The target was a PIN domain-containing protein from Algoriphagus.

Target sequence: MVKIFLDTNVVIDLLGKRQPFFEDAKKFLILAQNGLARLFIAECSLGNLFYLAFEVYKIPQLEFSMHEFISICEIASSGKKVISQSLNSEFKDKEDGLQYYTALDNKMDFLITRDKKDFKYGYGKMPVLSPVEFFA

Starting nanobody, numbered sequentially along the chain: QVQLQESGGGLVQAGGSLRLSCAASGSISRINPAGWYRQAPGKQREFVAISLKRATQYAGSVKGRFTISRDNAKNTVYLQMNSLEPEDTAVYYCNVLVESSLYWGQGTQVTVSA

Structure prediction before any mutation:
């Protein structure tokens, strides 16, 4: 099954229904719910995801939405190797590097982000697309 | 509503080739993604290939043998299947996403004899 990795901001767009970004982001849920794709988020991103969703954006009814999301989305694990890869990389934002190498180590078919420039140092090893580009 | 019509299935000997077609009709704006799935008797439906505007992906078992393509002018998605093996025997289904709705074809049988 096609393995699709979502960066944290795409997940926030889904949970917060942030327009206009939500319109294409929700299509990933449609694919996963119909058994057409597997969705992943990095384990190392969960703390930041919870902080942003619960404390920064204070998304209404978030406990319910988070339970639904977790029932659809899988967690991709990372370890010391991924940390070293990010630290030794040309990624300016080392958190983006952690997500990228977690996705690469788990053999994701696509990495989905609205901020493709942040992932330019990884181009060529794994397709990096925005939600708009994926569904265009 | 969108209707899908698959064609091109049949009986073929191992090592042979088939080309499946999936023609979409009805209220069609934009198709993306489009994909092929298959289901052998007694098994769950499994992924074969997916076509995006800027990328394709294949199941490991068919990579290098199968090619998904599309003709947007005809709203048609194709699956070229080369070097067929008995393990490729299944009902093949196309699907397409149009706006936020998924549509499935009725399936076409592919049978590969030894």
């Amino acid at each position: 099954m096609v393995k699709i990795f979502l960066d944290t901001n795409v997940v926030i767009d889904l949970l917060g229904k942030r327009q206009p970004f939500f319109e294409d982001a929700k299509k990933f849920l449609i694919l996963a719910q119909n058994g057409l794709a597997r969705l992943f988020i990095a384990e190392c991103s969960l703390g930041n995801l919870f902080y942003l969703a619960f404390e920064v954006y204070k998304i209404p009814q978030l406990e319910f939405s988070m339970h639904e999301f977790i029932s659809i989305c899988e967690i991709a694990s990372s370890g010391k190797k991924v940390i070293s890869q990010s630290l030794n990389s040309e990624f300016k934002d080392k958190e983006d590097g952690l997500q990228y190498y977690t996705a690469l180590d788990n053999k994701m078919d696509f990495l989905i982000t609205r901020d493709k420039k942040d992932f330019k140092y990884g181009y060529g090893k794994m397709p990096v697309l925005s939600p708009v580009e994926f569904f265009a | 509503q969108v209707q899908l019509q698959e064609s091109g299935g049949g009986l073929v000997q191992a090592g042979g080739s088939l080309r499946l077609s999936c023609a979409a009709s009805g209220s069609i704006s934009r198709i993306n993604p489009a994909g092929w799935y298959r289901q052998a008797p007694g098994k769950q439906r499994e992924f074969v290939a997916i076509s995006l505007k800027r990328a394709t992906q294949y199941a490991g078992s068919v990579k290098g043998r199968f090619t998904i393509s599309r003709d947007n002018a005809k709203n048609t998605v194709y699956l070229q299947m080369n070097s067929l093996e008995p393990e490729d025997t299944a009902v093949y289904y196309c699907n397409v996403l149009v706006e936020s709705s998924l549509y499935w074809g009725q399936g076409t049988q592919v049978t590969v004899s030894a």

All structures and binding effects described here were predicted by computation, and none was measured.

## Mutant 1: N95L+S100K

N95L+S100K changed two CDR3 residues: N95, which rested against target L36, and S100, which grazed target K26, K27 and I30. Our calculations indicated that the pair disfavored complex formation, and the starting design remained the template. No reliable bound structure emerged. A lysine placed beside two target lysines may have been repelled, but the swaps were not separated.

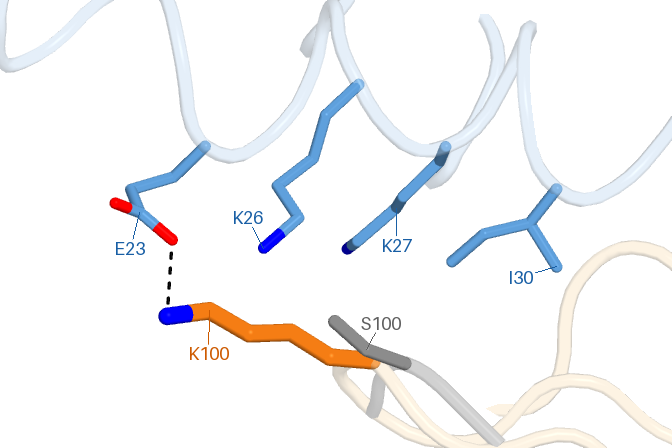
S100K near target E23, K26, K27 and I30, with the old side chain in gray, the new one in orange and target residues in blue. Dashes in these pictures mark polar contacts in a single prediction; a bond that most other predictions lack is treated as absent in the text.

## Mutant 2: L52V

L52V shortened a CDR2 side chain that lay against target F110 and F134. Adding it was expected to tighten binding, and this mutant became the template. V52 kept both aromatic contacts and added target L129, while binder P33 and I50 gained contacts with target F134 and F110, respectively. The smaller side chain probably let its neighbors settle closer to this hydrophobic patch.

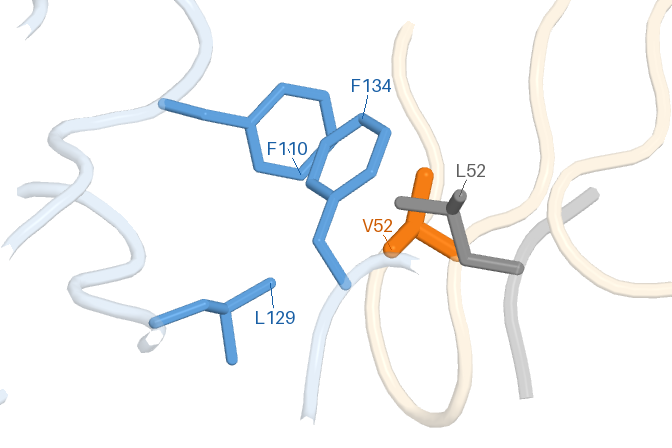
L52V beside target F110, L129 and F134.

## Mutant 3: L102V

In CDR3, L102V replaced a leucine that touched target N34 and L36. With this swap made, recognition was predicted to improve, so it joined L52V in the template. V102 kept the same partners, and its contacts alone did not explain the gain. Contacts also formed between CDR1 and target L31 and F135, suggesting a small adjustment in how the binder sat.

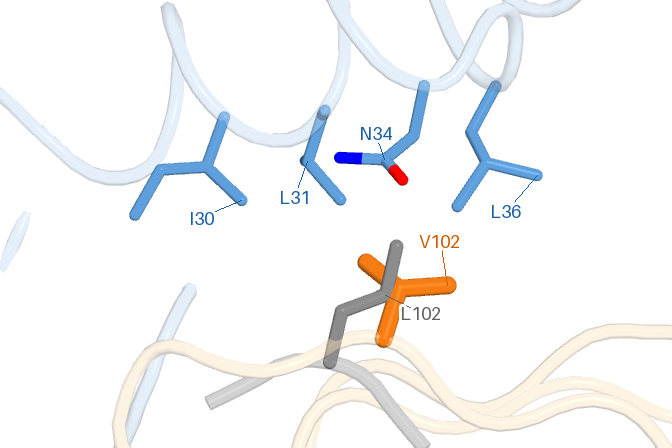
L102V with target I30, L31, N34 and L36.

## Mutant 4: V52P+N95R

V52P+N95R altered the CDR2 valine on target F110 and F134 and the CDR3 asparagine on target L36. The resulting binder was modelled as a far looser partner and was discarded. It could not be placed on the target with confidence. Proline may have distorted CDR2, or arginine may have been too large and charged to lie beside L36.

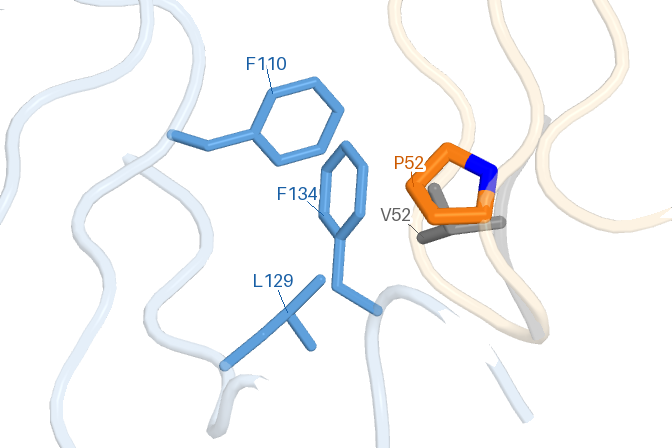
V52P near target F110, L129 and F134.

## Mutant 5: P33L+Q57K

P33L+Q57K replaced P33 of CDR1, which contacted target L31, F134 and F135, and Q57 of CDR2, which hydrogen-bonded to the backbone of target D109 and touched F110 and P127. In the model, the pair left the binder about as sticky as before, and the template stood. L33 lost the F135 contact, while K57 kept its neighbors but not the hydrogen bond. Both swaps may have been tolerated, or their effects may have cancelled.

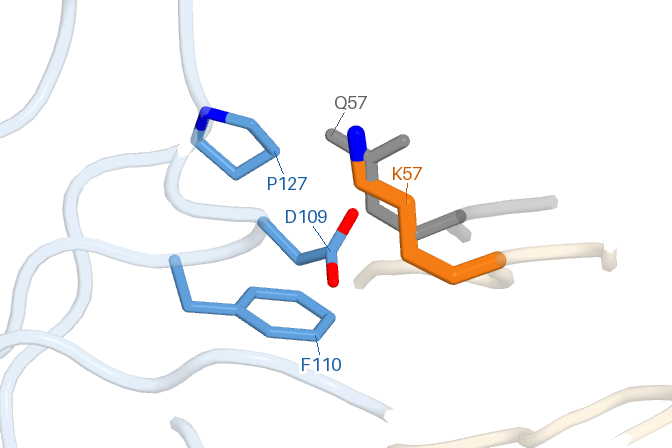
Q57K beside target D109, F110 and P127.

## Mutant 6: Q57N

Q57N removed one methylene from the CDR2 glutamine that spanned target D109, F110 and P127. The calculations indicated that this disfavored complex formation, and it was not kept. N57 retained the backbone hydrogen bond and made another to D109, yet no longer touched P127. Reach therefore seemed to matter more here than an added polar interaction.

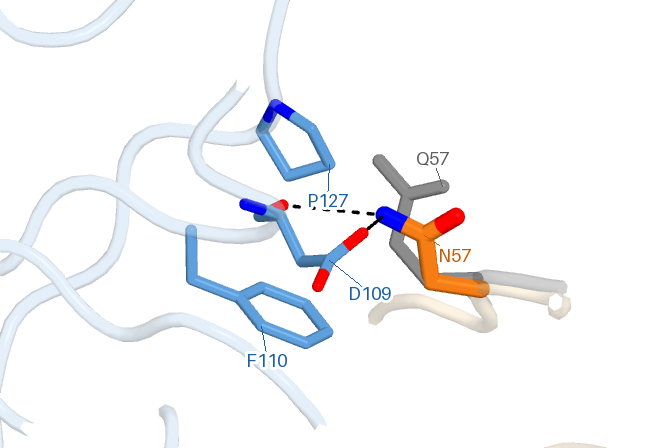
Q57N with target D109, F110 and P127.

## Mutant 7: V102S

V102S put a small polar residue in CDR3 where valine had met target N34 and L36. The swap was expected to make binding much weaker, so valine stayed. No dependable complex was obtained. Since leucine and valine both supported a modelled interface, serine probably lacked the nonpolar surface needed to cover L36.

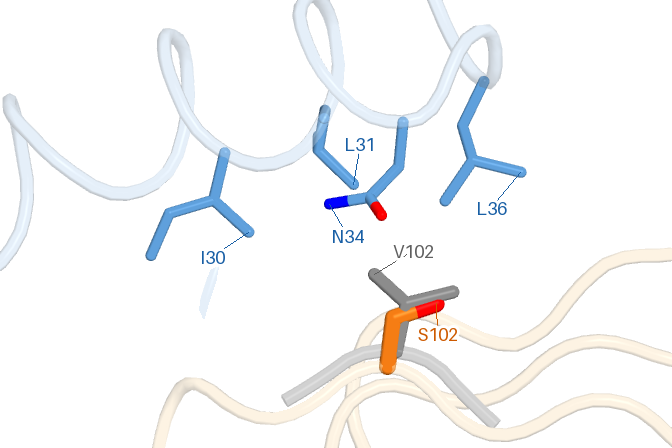
V102S near target I30, L31, N34 and L36.

## Mutant 8: P33K

P33K introduced a charge into CDR1, where proline sat against target L31, F134 and F135. Predicted recognition deteriorated sharply, and the template was unchanged. The bound arrangement was too uncertain to yield contacts. A likely cause was the cost of burying lysine among hydrophobic residues, given that leucine had been accommodated here in mutant 5.

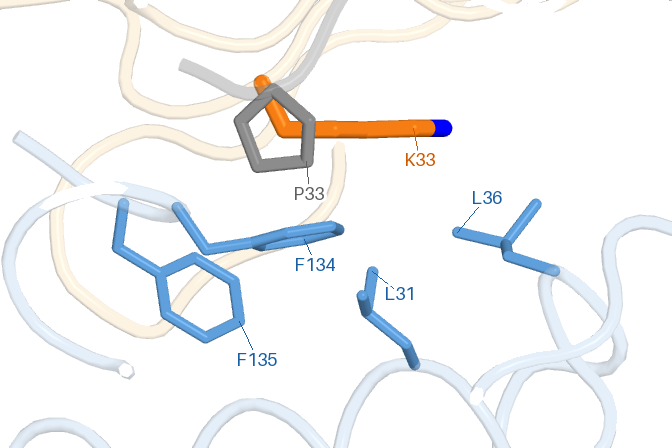
P33K with target L31, L36, F134 and F135.

## Mutant 9: Q57K+S100D

Q57K+S100D placed a positive charge in CDR2, where glutamine touched target D109, F110 and P127, and a negative one in CDR3, where serine brushed target K26, K27 and I30. Together they gave the target a tighter predicted partner, and both entered the template. D100 formed a salt bridge with K26 and leaned on I30, while K57 again gave up the backbone hydrogen bond. The salt bridge was a plausible source of the gain, although neither swap was tested alone.

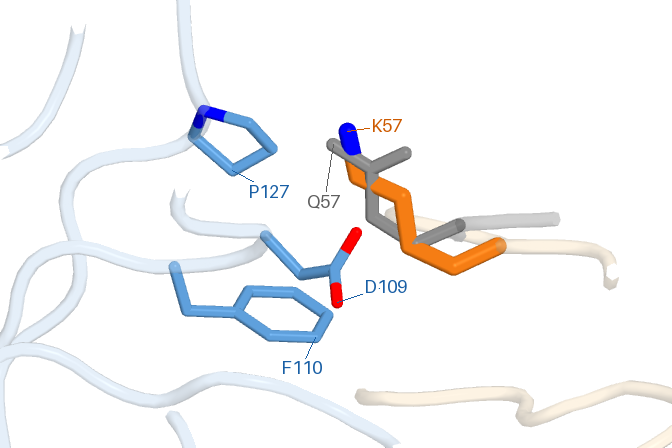
Q57K near target D109, F110 and P127.

## Mutant 10: K53G+R54G

K53G+R54G removed two basic side chains from CDR2. K53 had touched target E133, whereas R54 had no consistent partner in the template. The pair rendered the modelled binder stickier and was carried forward. G53 made a main-chain hydrogen bond to the backbone of target F134, and binder N32 gained a hydrogen bond to the backbone of target F135. Small, flexible glycines may have let the loop approach the target's C-terminal residues more closely.

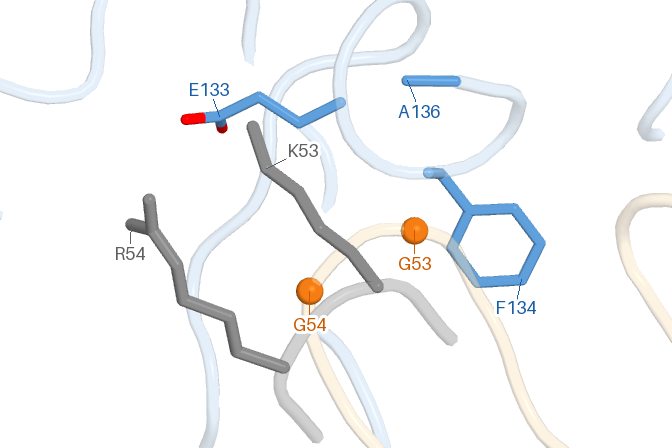
K53G+R54G beside target E133, F134 and A136.

## Mutant 11: N32E

N32E replaced the CDR1 asparagine that hydrogen-bonded to the backbone of target F134, F135 and A136. By our calculations it strongly disfavored complex formation, and it was dropped. E32 formed a salt bridge with target K27 but came near the like charge of target D24. Its backbone hydrogen bonds vanished, as did that of binder G53. A carboxylate cannot donate hydrogen bonds as an amide does, which probably accounted for much of the loss.

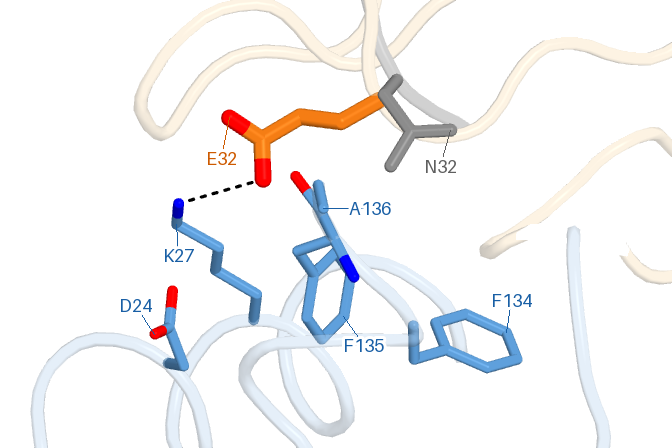
N32E with target D24, K27, F134, F135 and A136.

## Mutant 12: D100H

D100H exchanged the CDR3 aspartate that paired with target K26 and touched I30. Adding it was expected to weaken binding, so aspartate was retained. H100 lay against target K26, K27 and I30 without a salt bridge, and the hydrogen bond from binder G53 was also lost. This suggested that the lysine-bearing helix preferred a negative charge to contact alone.

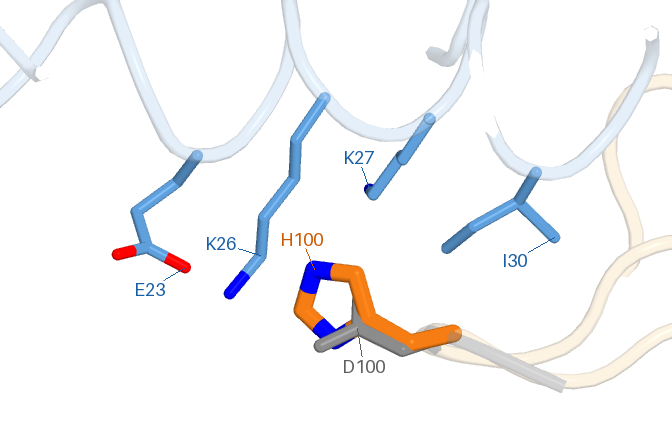
D100H near target E23, K26, K27 and I30.

## Mutant 13: P33V+A34G

P33V+A34G changed adjacent CDR1 residues. P33 now touched target L31 and F135, while A34 made no lasting contact. Once both swaps were made, predicted recognition improved, and they passed into the template.

V33 lay against target F134 and F135, and G34 remained without a regular partner. Elsewhere in the binder, K57 formed a salt bridge with target D109, R70 hydrogen-bonded to the backbone of target A136, and L97 reached target L31, although N32 lost its bonds to target F134 and A136. A more flexible CDR1 may have allowed this rearrangement, but neither swap could be credited individually.

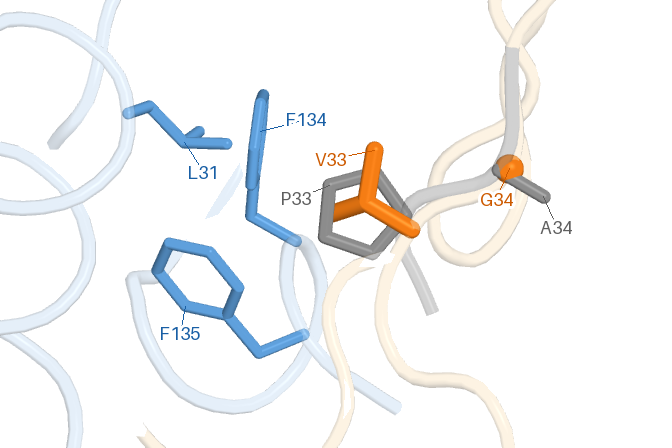
P33V+A34G beside target L31, F134 and F135.

## Mutant 14: K57Y+D100W

K57Y+D100W put aromatic rings in place of the CDR2 and CDR3 residues that formed salt bridges with target D109 and K26, respectively. So engineered, the binder was computed to be a much looser partner, and neither swap was adopted. No trustworthy binding geometry was found. The loss of both charges, the added bulk, or the two together could have been responsible.

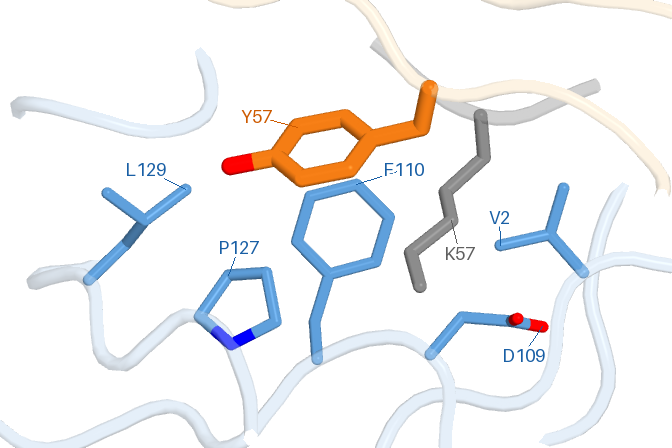
K57Y with target V2, D109, F110, P127 and L129.

## Mutant 15: D100E

D100E lengthened the acidic CDR3 side chain that engaged target K26 and I30. It made the modelled binder neither appreciably more nor less sticky, and the template kept aspartate. E100 preserved the salt bridge and the I30 contact but approached the negatively charged target E23. Charge appeared to matter more than length at this position.

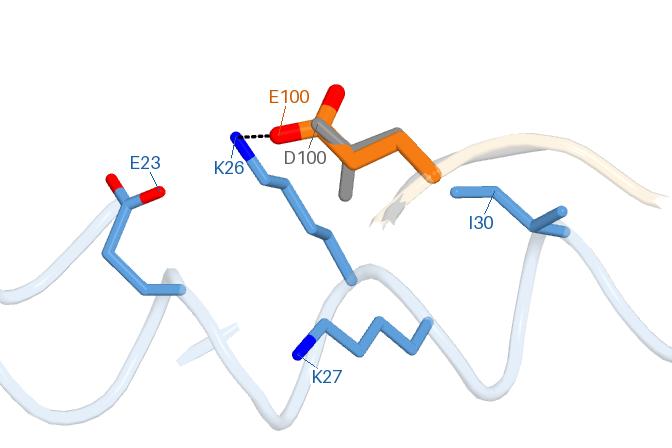
D100E beside target E23, K26, K27 and I30.

## The best design and the target's preferences

The best design was mutant 13, which carried P33V+A34G+L52V+K53G+R54G+Q57K+S100D+L102V. It was predicted to bind far better than the starting nanobody, through a confidently modelled interface.

Final sequence: QVQLQESGGGLVQAGGSLRLSCAASGSISRINVGGWYRQAPGKQREFVAISVGGATKYAGSVKGRFTISRDNAKNTVYLQMNSLEPEDTAVYYCNVLVEDSVYWGQGTQVTVSA

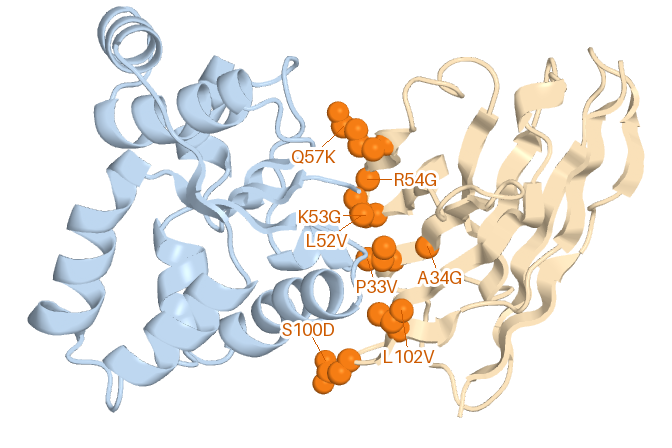
The final complex, with the target in pale blue, the binder in pale orange and the side chains that differ from the start as orange spheres.

The predictions favored compact nonpolar side chains on the target's hydrophobic surface: binder V33 on F134 and F135, V52 on F110 and F134, and V102 on L36. Binder Y37, N95 and W104 also surrounded target L36, F47 and I50 covered target V2, and L97 met target K27, L31 and F135, although none of these was varied alone.

Along the target's C-terminal backbone, the predictions favored an amide at binder position 32 and glycines, tested together, at 53 and 54. They also favored complementary charges, with an acid at 100 facing target K26 and, less certainly, a long basic side chain at 57 facing target D109.

They argued against E32, K33, the shorter N57, S102 and loss of the acid at 100. They also disfavored N95L+S100K, V52P+N95R and K57Y+D100W, though only as pairs.